Client: The target is the biofilm growth-associated repressor from Peptoniphilus: MKTKNDNLENTAEVLKVMAHPIRLKIIKSLIDNGPSNVGSLQEKFHIPQPTVSSHLGKLRRAGVLISRRNGTEIYYKVENEFILKLASALFTK

The starting design is a 94-residue minibinder: SNKKEREEQIDLSLALIIMAEVFVEGLDKKEDKEIVAEAEKEAAVMTLREIRAEIFVLMMQIVDTTDKKEKRRLKKRLQHWIKVLRREAERLAQ

Co-folded model of the target and the binder:
Amino acid sequence: MKTKNDNLENTAEVLKVMAHPIRLKIIKSLIDNGPSNVGSLQEKFHIPQPTVSSHLGKLRRAGVLISRRNGTEIYYKVENEFILKLASALFTK
Amino acid sequence: SNKKEREEQIDLSLALIIMAEVFVEGLDKKEDKEIVAEAEKEAAVMTLREIRAEIFVLMMQIVDTTDKKEKRRLKKRLQHWIKVLRREAERLAQ
């Protein structure tokens, strides 16, 4: 069962996982453009698919984003309210 | 209301510090006096939100820079701006 201290330590771990240039760009794109699959992110950032998939996996395991299957495709989105609030504070200007 | 706003500004600043410290992990702590003087001059007229914006811009510049010497210079700037943000957030917490 999580306590306030466990929540703070978990939050710091999440923030460290987010602190990567490609992962920050992915997060911003998902917030700005909505749910996206690997192919659209690969095309947008001009990054090899295995690399994008690896970053998405790290973000998903950290709880920054979730994945959902739609037929043969998997799409990713940011639902976490703390991440959305933080992004608002960071990406303005 | 004012207490809630101060706590939010402190929390956002601490979150950004945690993220920004990853970008300067392993960098030596020797200060560059020119970088320090320039940053302190700028900081004197900035709000916490503006300081956070400067840190975010530096993080993105480090991502986009391929020249190793310029990347190191940017990391040294970021290292000092983290100190600035921590100091100003601590002042707000008092």
């Amino acid at each position: 069962m999580k306590t306030k201290n466990d929540n703070l330590e978990n939050t710091a771990e999440v923030l460290k996982v987010m602190a990567h240039p490609i992962r920050l760009k992915i997060i911003k794109s998902l917030i700005d453009n909505g749910p996206s699959n690997v192919g659209s992110l690969q095309e947008k950032f001009h990054i090899p698919q295995p690399t994008v998939s690896s970053h998405l996996g790290k973000l998903r395991r950290a709880g920054v984003l979730i994945s959902r299957r739609n037929g043969t495709e998997i799409y990713y989105k940011v639902e976490n309210e703390f991440i959305l609030k933080l992004a608002s504070a960071l990406f303005t200007k | 209301s004012n207490k809630k706003e101060r706590e939010e500004q402190i929390d956002l600043s601490l979150a950004l510090i945690i993220m920004a410290e990853v970008f300067v992990e392993g960098l030596d702590k020797k200060e560059d006096k020119e970088i320090v003087a320039e940053a302190e001059k700028e900081a004197a007229v900035m709000t916490l939100r503006e300081i956070r914006a400067e840190i975010f811009v530096l993080m993105m510049q480090i991502v986009d820079t391929t020249d190793k010497k310029e990347k190191r210079r940017l990391k040294k700037r970021l290292q000092h701006w983290i100190k600035v943000l921590r100091r100003e957030a601590e002042r707000l917490a008092q």

How does it sit on the target?

Consultant: The binder is helical, but the prediction cannot place it on the target with any certainty. All structures and effects on binding here come from computer prediction, and none is measured. Each design is compared with the best so far, which I call the working design.

Client: How does binding shift, if at all, with I18L/M19W/F23Q?

Consultant: It is predicted to shift downward. In the binder's first helix, position 18 changes its branching, flexible Met19 becomes a bulky tryptophan, and aromatic Phe23 turns polar. Neither design has a reliable placement, so contacts cannot explain the decline.

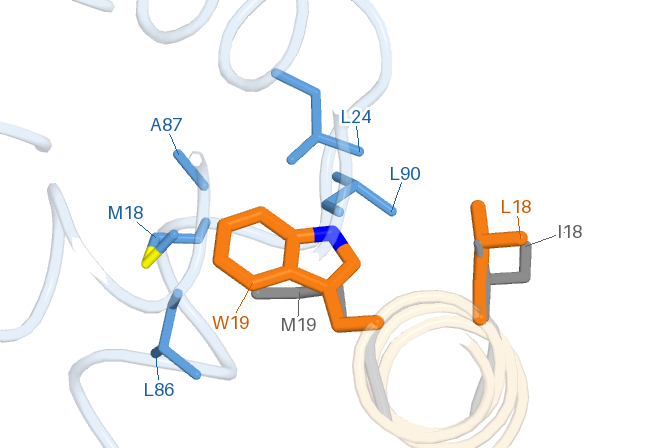
M19W and I18L with target Met18, Leu24, Leu86, Ala87 and Leu90, the old binder overlaid on the new pose, with old side chains gray, new ones orange and target residues blue. These views use one predicted model apiece and draw its polar contacts as dashes; the text counts only contacts that most of the models share.

Client: Assess whether V22K damages binding.

Consultant: It does; predicted binding suffers. A compact hydrophobic side chain on the binder's first helix becomes long and positively charged. That may suit a lysine-rich target poorly, though the docking is too uncertain to tell.

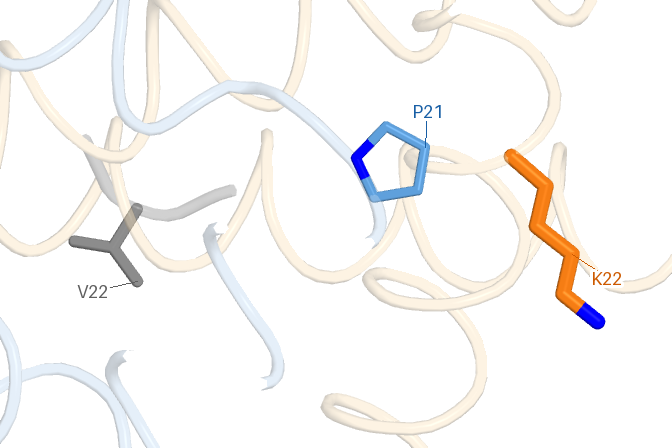
V22K with target Pro21, the old binder overlaid on the new pose.

Client: Would L12K/A15L/F56L be expected to bind less well than the working design?

Consultant: Yes, weaker binding is predicted. The binder gains a charge at 12 and bulk at 15, and loses an aromatic ring at 56 on its third helix. Its position stays unresolved, and the three effects cannot be separated.

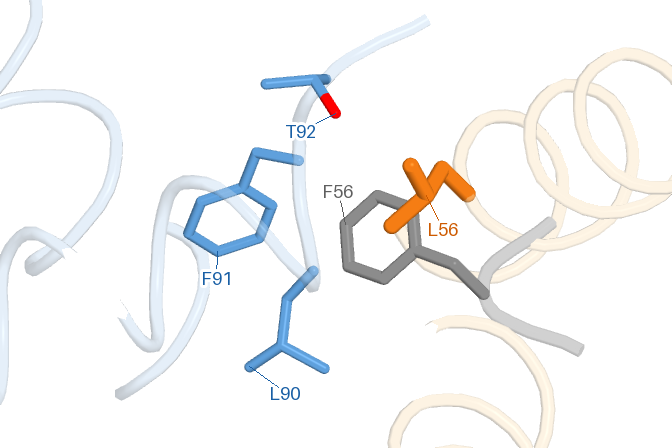
F56L with target Leu90, Phe91 and Thr92.

Client: Does D64E disrupt association with the target?

Consultant: No, predicted association is essentially unaffected. Glutamate keeps the negative charge of binder Asp64, on the third helix, and reaches one carbon farther. The binder still finds no definite seat, and the change is not kept.

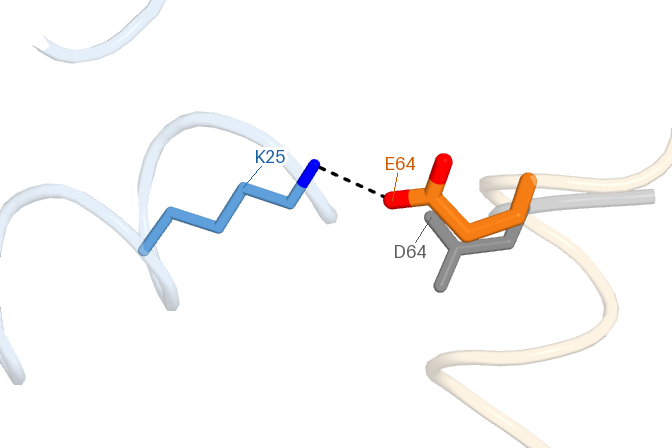
D64E with target Lys25.

Client: Suppose I18H were introduced. What would happen to binding?

Consultant: The prediction is that it would weaken. Histidine puts a polar ring in place of the binder's hydrophobic Ile18. Losing nonpolar surface could be the cost, but there are no dependable contacts to confirm it.

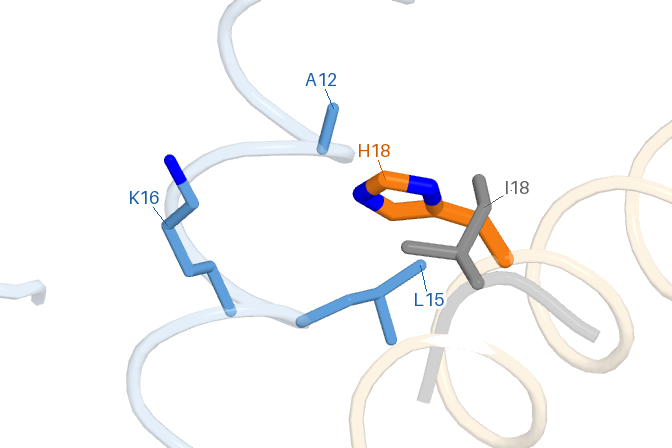
I18H with target Ala12, Leu15 and Lys16.

Client: Can you tell me whether binding shifts with E8W/L16I/V22Q?

Consultant: Modelled binding shifts downward. Along the binder's first helix, acidic Glu8 becomes a large aromatic, Leu16 becomes its isomer, and Val22 becomes polar. With the docking still unclear, no single change can be blamed.

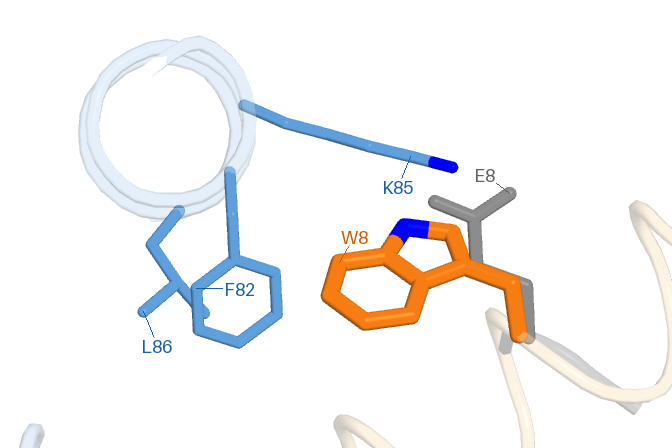
E8W with target Phe82, Lys85 and Leu86, the old binder overlaid on the new pose.

Client: Does L12F/M19L/V22S damage binding, in your assessment?

Consultant: It does; computed binding suffers. Binder positions 12 and 19 stay hydrophobic but change shape, while 22 becomes small and polar. This again hints that polarity at 22 is unwelcome, though the changes come together and yield no trustworthy contacts.

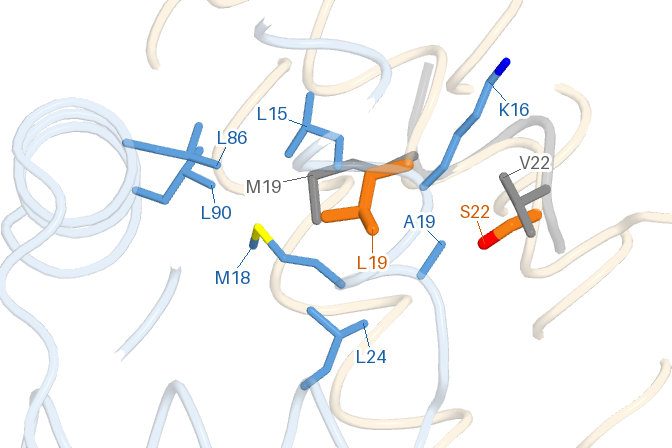
M19L and V22S with target Leu15, Lys16, Met18, Ala19, Leu24, Leu86 and Leu90.

Client: Would you expect M19V to bind less well?

Consultant: Yes, weaker binding is expected. Valine is shorter than binder Met19 and less comfortable in a helix. Designs with tryptophan or leucine here also fall behind, so methionine's flexibility may matter, although the placement remains too vague to show how.

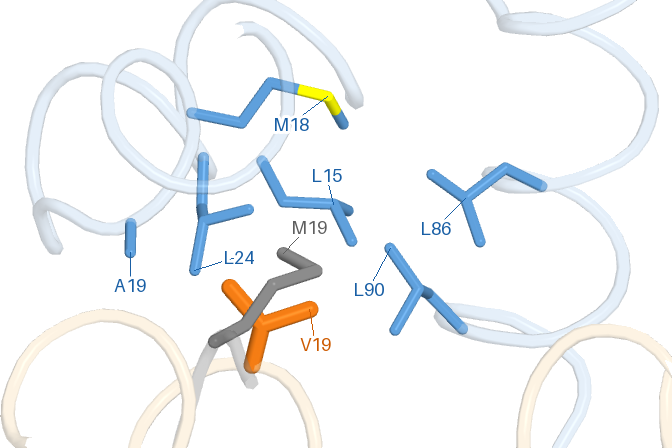
M19V with target Leu15, Met18, Ala19, Leu24, Leu86 and Leu90.

Client: Does L16I/V22K/A39V disrupt association?

Consultant: Yes, association is disrupted in the prediction, again without a settled pose. Lysine at binder position 22 is unfavorable alone and could account for this. That leaves open the effects of Ile16 and of Val39, on the binder's second helix. The starting sequence is still the working design.

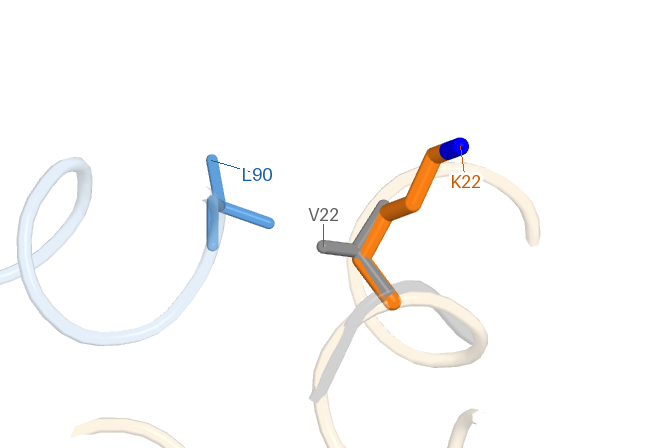
V22K with target Leu90, the old binder overlaid on the new pose.

Client: Suppose the binder carried V63G. What would happen?

Consultant: Predicted binding would improve greatly, and this becomes the working design. The binder now takes a well-defined position, with Gly63 on its third helix just grazing target Pro21. Glycine has no side chain to contribute, so the likely benefit is room: valine may obstruct the approach to that proline and keep the rest of the interface from closing.

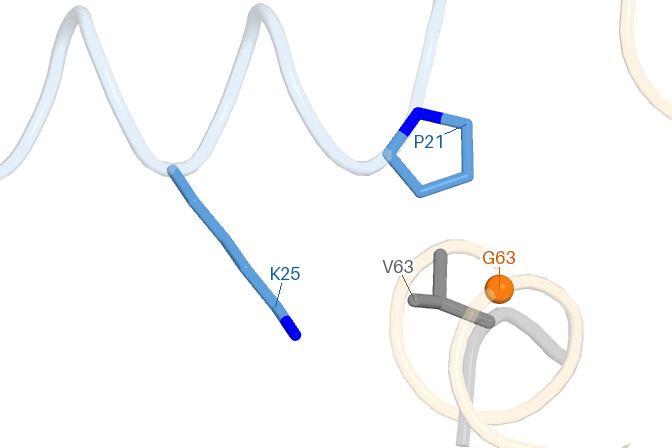
V63G with target Pro21 and Lys25.

Client: How does binding shift, if at all, with E8S?

Consultant: It doesn't shift appreciably in the prediction. Binder Glu8 forms a salt bridge with target Lys85, whereas the short serine only brushes that lysine. The charge pair apparently adds little, as is common for salt bridges exposed to water. The working design stays as it is.

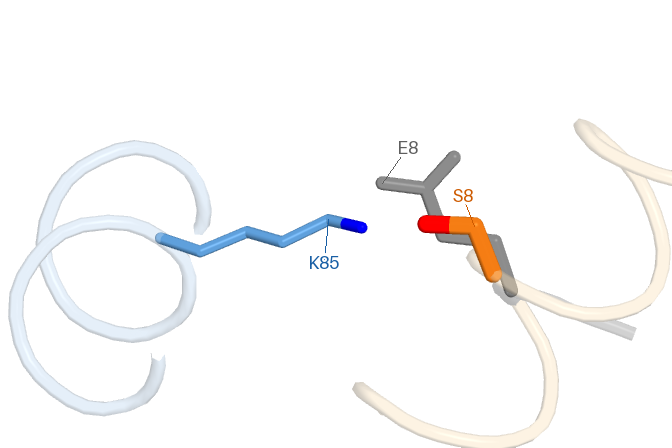
E8S with target Lys85.

Client: Assess whether V22A damages binding.

Consultant: It does; predicted binding suffers badly. Binder Val22 rests against target Lys16 and Ala19, and with alanine the binder loses its defined position. Only two carbons are removed, so their fit against the target's alanine and the nonpolar stem of its lysine seems important.

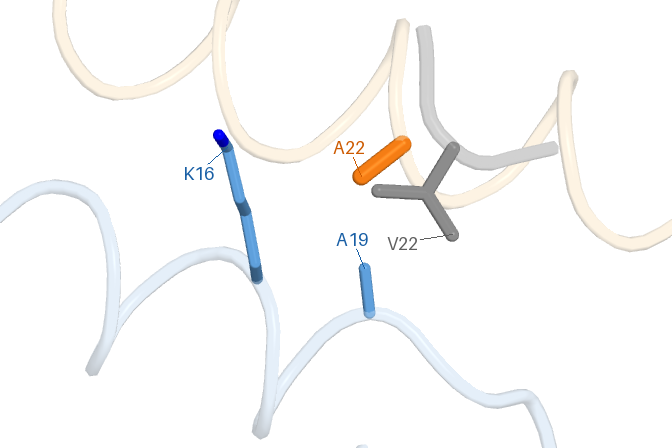
V22A with target Lys16 and Ala19.

Client: Would D11L/A53H/F56W be expected to bind less well?

Consultant: No; better binding is predicted, and all three changes enter the working design. Binder Asp11 and Ala53 have no consistent partners, whereas Leu11 meets target Phe82 and His53 lies against target Lys93. Binder Phe56 touches target Phe91; the larger tryptophan keeps that contact and extends to target Leu24 and Lys28. Binder Ala15 and Met19 also settle onto target Leu86. Broader nonpolar coverage probably explains the gain, though each change's share is unknown.

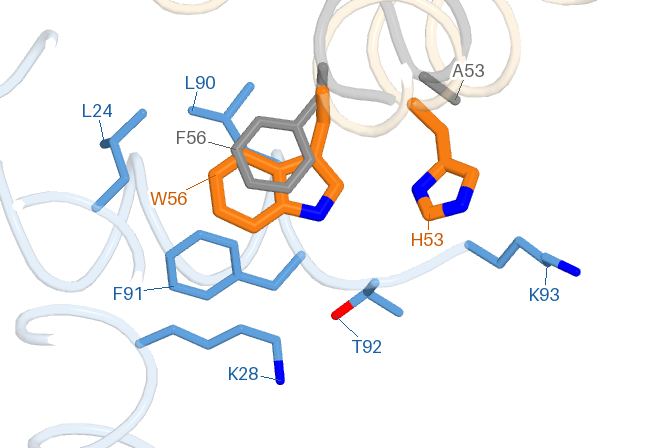
F56W and A53H with target Leu24, Lys28, Leu90, Phe91, Thr92 and Lys93.

Client: Does L11V/H53W/G63W disrupt association?

Consultant: Yes, modelled association is severely disrupted. In the working design, Leu11 touches target Phe82, His53 touches target Lys93, and Gly63 skims target Pro21. The variant cannot be placed reliably. Tryptophan at 63 is the natural suspect, since even valine seems too large there, but the other changes may contribute.

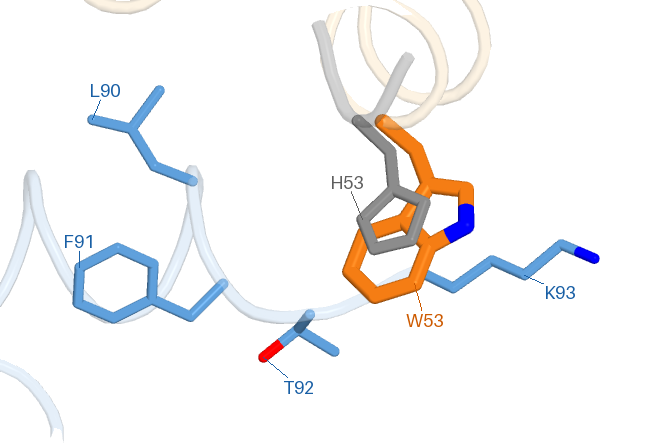
H53W with target Leu90, Phe91, Thr92 and Lys93.

Client: Suppose V22I/R52I/H53E were introduced. What then?

Consultant: Binding would be expected to weaken sharply. Beforehand, binder Val22 sits on target Lys16 and Ala19, Arg52 on target Leu90, and His53 on target Lys93; afterward, the docking is uncertain. Isoleucine might crowd position 22, or the new residues at 52 and 53 might fit less well. Any attraction between glutamate and the target's lysine is evidently not enough to compensate.

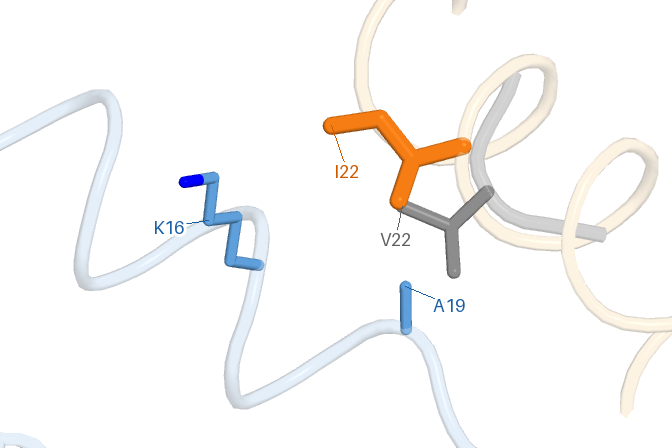
V22I with target Lys16 and Ala19.

Client: Can you tell me whether binding shifts with E8W/L16I/H53Y?

Consultant: It is predicted to shift upward, making this the working design. Binder Trp8 gives up the salt bridge but still lies along target Lys85, and adds target Phe82. Where binder Leu16 touches target Leu90, isoleucine also reaches target Leu86 and Ala89. Binder Tyr53 keeps histidine's contact with target Lys93 and spreads over target Phe91 and Thr92. Elsewhere, binder Arg52 gains target Ala89, and binder Met59 gains target Leu24 and Leu90.

Both helices seem to nestle more fully, with the credit belonging to the set. E8W/L16I also appears in an earlier, unfavorable design, where binder Gln22 and Val63 may mask any benefit.

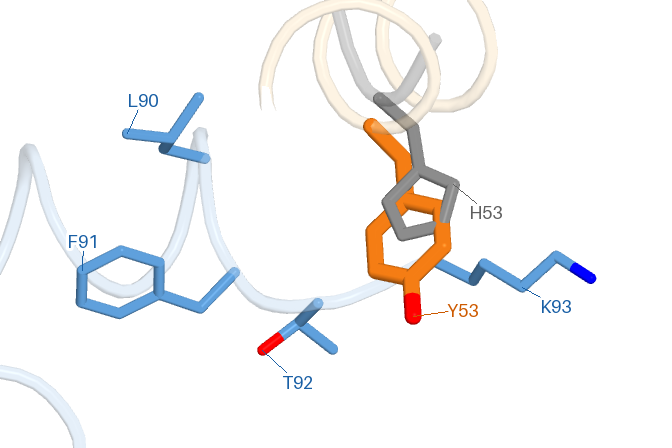
H53Y with target Leu90, Phe91, Thr92 and Lys93.

Client: Assess whether L12D/R49L/M59Q damages binding.

Consultant: It does; computed binding suffers heavily, and no clear pose survives. In the working design, Leu12 nests against target Lys85, Leu86 and Ala89, Arg49 runs along target Thr92 and Lys93, and Met59 covers target Leu24 and Leu90. Putting a charge at 12 and an amide at 59 against those leucines is plausibly costly, because such groups prefer water, but neither is examined alone.

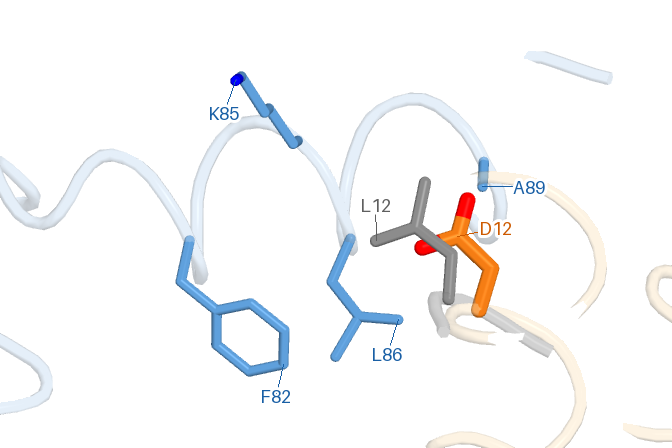
L12D with target Phe82, Lys85, Leu86 and Ala89.

Client: Would you expect I18Q/R52Q/Y53F to bind less well?

Consultant: Yes, much weaker binding is predicted, although the binder still has a defined position. Its Gln18 keeps isoleucine's contact with target Leu15 and adds target Ala12. However, binder Gln52 loses arginine's hold on target Ala89 and scarcely reaches target Leu90, while binder Phe53 retains only target Lys93.

Binder Leu12 also parts from target Lys85, and binder Ala15 and Ile16 from target Leu86. A new hydrogen bond from binder Arg49 to the backbone of target Ala89 apparently cannot offset this loosening. Tyrosine's hydroxyl may matter, but this design does not isolate it.

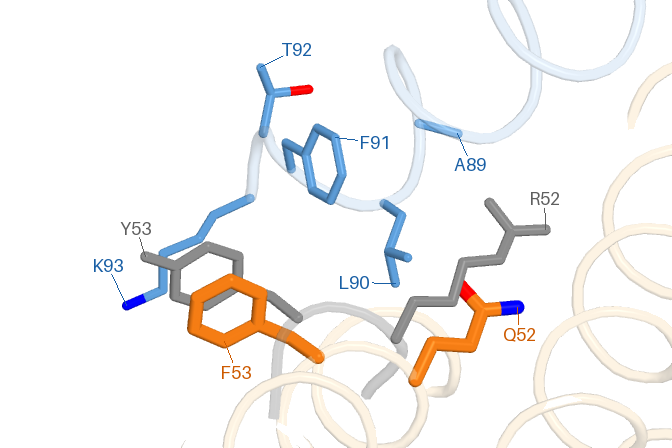
Y53F and R52Q with target Ala89, Leu90, Phe91, Thr92 and Lys93.

Client: Does R49V disrupt association?

Consultant: No, predicted association is about the same, and the change is not carried forward. Binder Arg49 touches target Thr92 and Lys93, while valine keeps just the lysine. Neither length nor charge seems essential here, which points toward positions 12 and 59 as the trouble in L12D/R49L/M59Q.

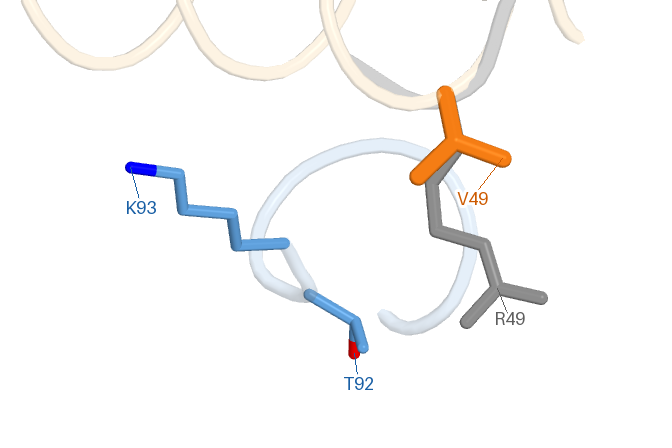
R49V with target Thr92 and Lys93.

Client: Which design is best overall?

Consultant: The one carrying E8W/D11L/L16I/A53Y/F56W/V63G relative to the start. It has a confidently modelled interface and is predicted to bind far better than the starting design.

Its sequence is: SNKKEREWQILLSLAIIIMAEVFVEGLDKKEDKEIVAEAEKEAAVMTLREIRYEIWVLMMQIGDTTDKKEKRRLKKRLQHWIKVLRREAERLAQ

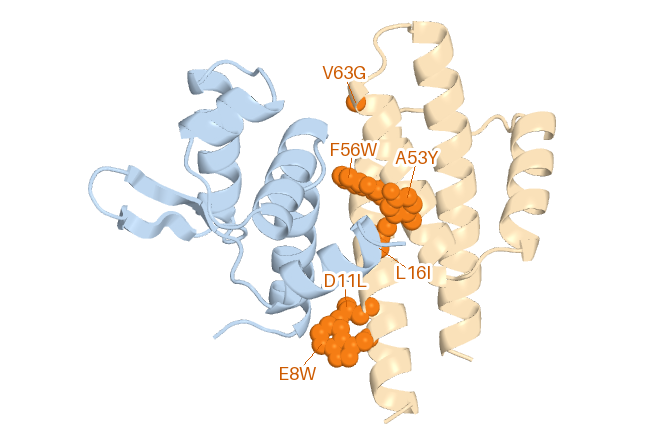
The whole final complex, with the target pale blue, the binder pale orange and side chains that differ from the start as orange spheres.

Client: What does this target want from a binder?

Consultant: The predictions favor a broad, mostly hydrophobic face built from the binder's first and third helices. On the first, aromatic Trp8 and aliphatic Leu11, Leu12, Ala15 and Ile16 cover the target's helical surface from Phe82 to Leu90. Binder Ile18, Met19, Val22 and Phe23 supply nonpolar packing from target Leu15 to Leu24, with flexible methionine preferred at 19 and valine strongly preferred over alanine at 22.

On the third helix, the clearest preference is glycine at 63, which seems to leave room for target Pro21. Large aromatics are favored at 53 and 56, though only as parts of combined changes: tyrosine against the target's tail, and tryptophan spanning target Leu24, Lys28, Leu90 and Phe91. Binder Arg52, Met59 and Met60 complete the packing, and binder Asp64 forms a salt bridge with target Lys25.

The charges at binder positions 8 and 49 appear dispensable. The predictions argue against bulk at 63, a smaller or polar side chain at 22, polarity at 18 and, less certainly, charged or polar groups at 12 and 59.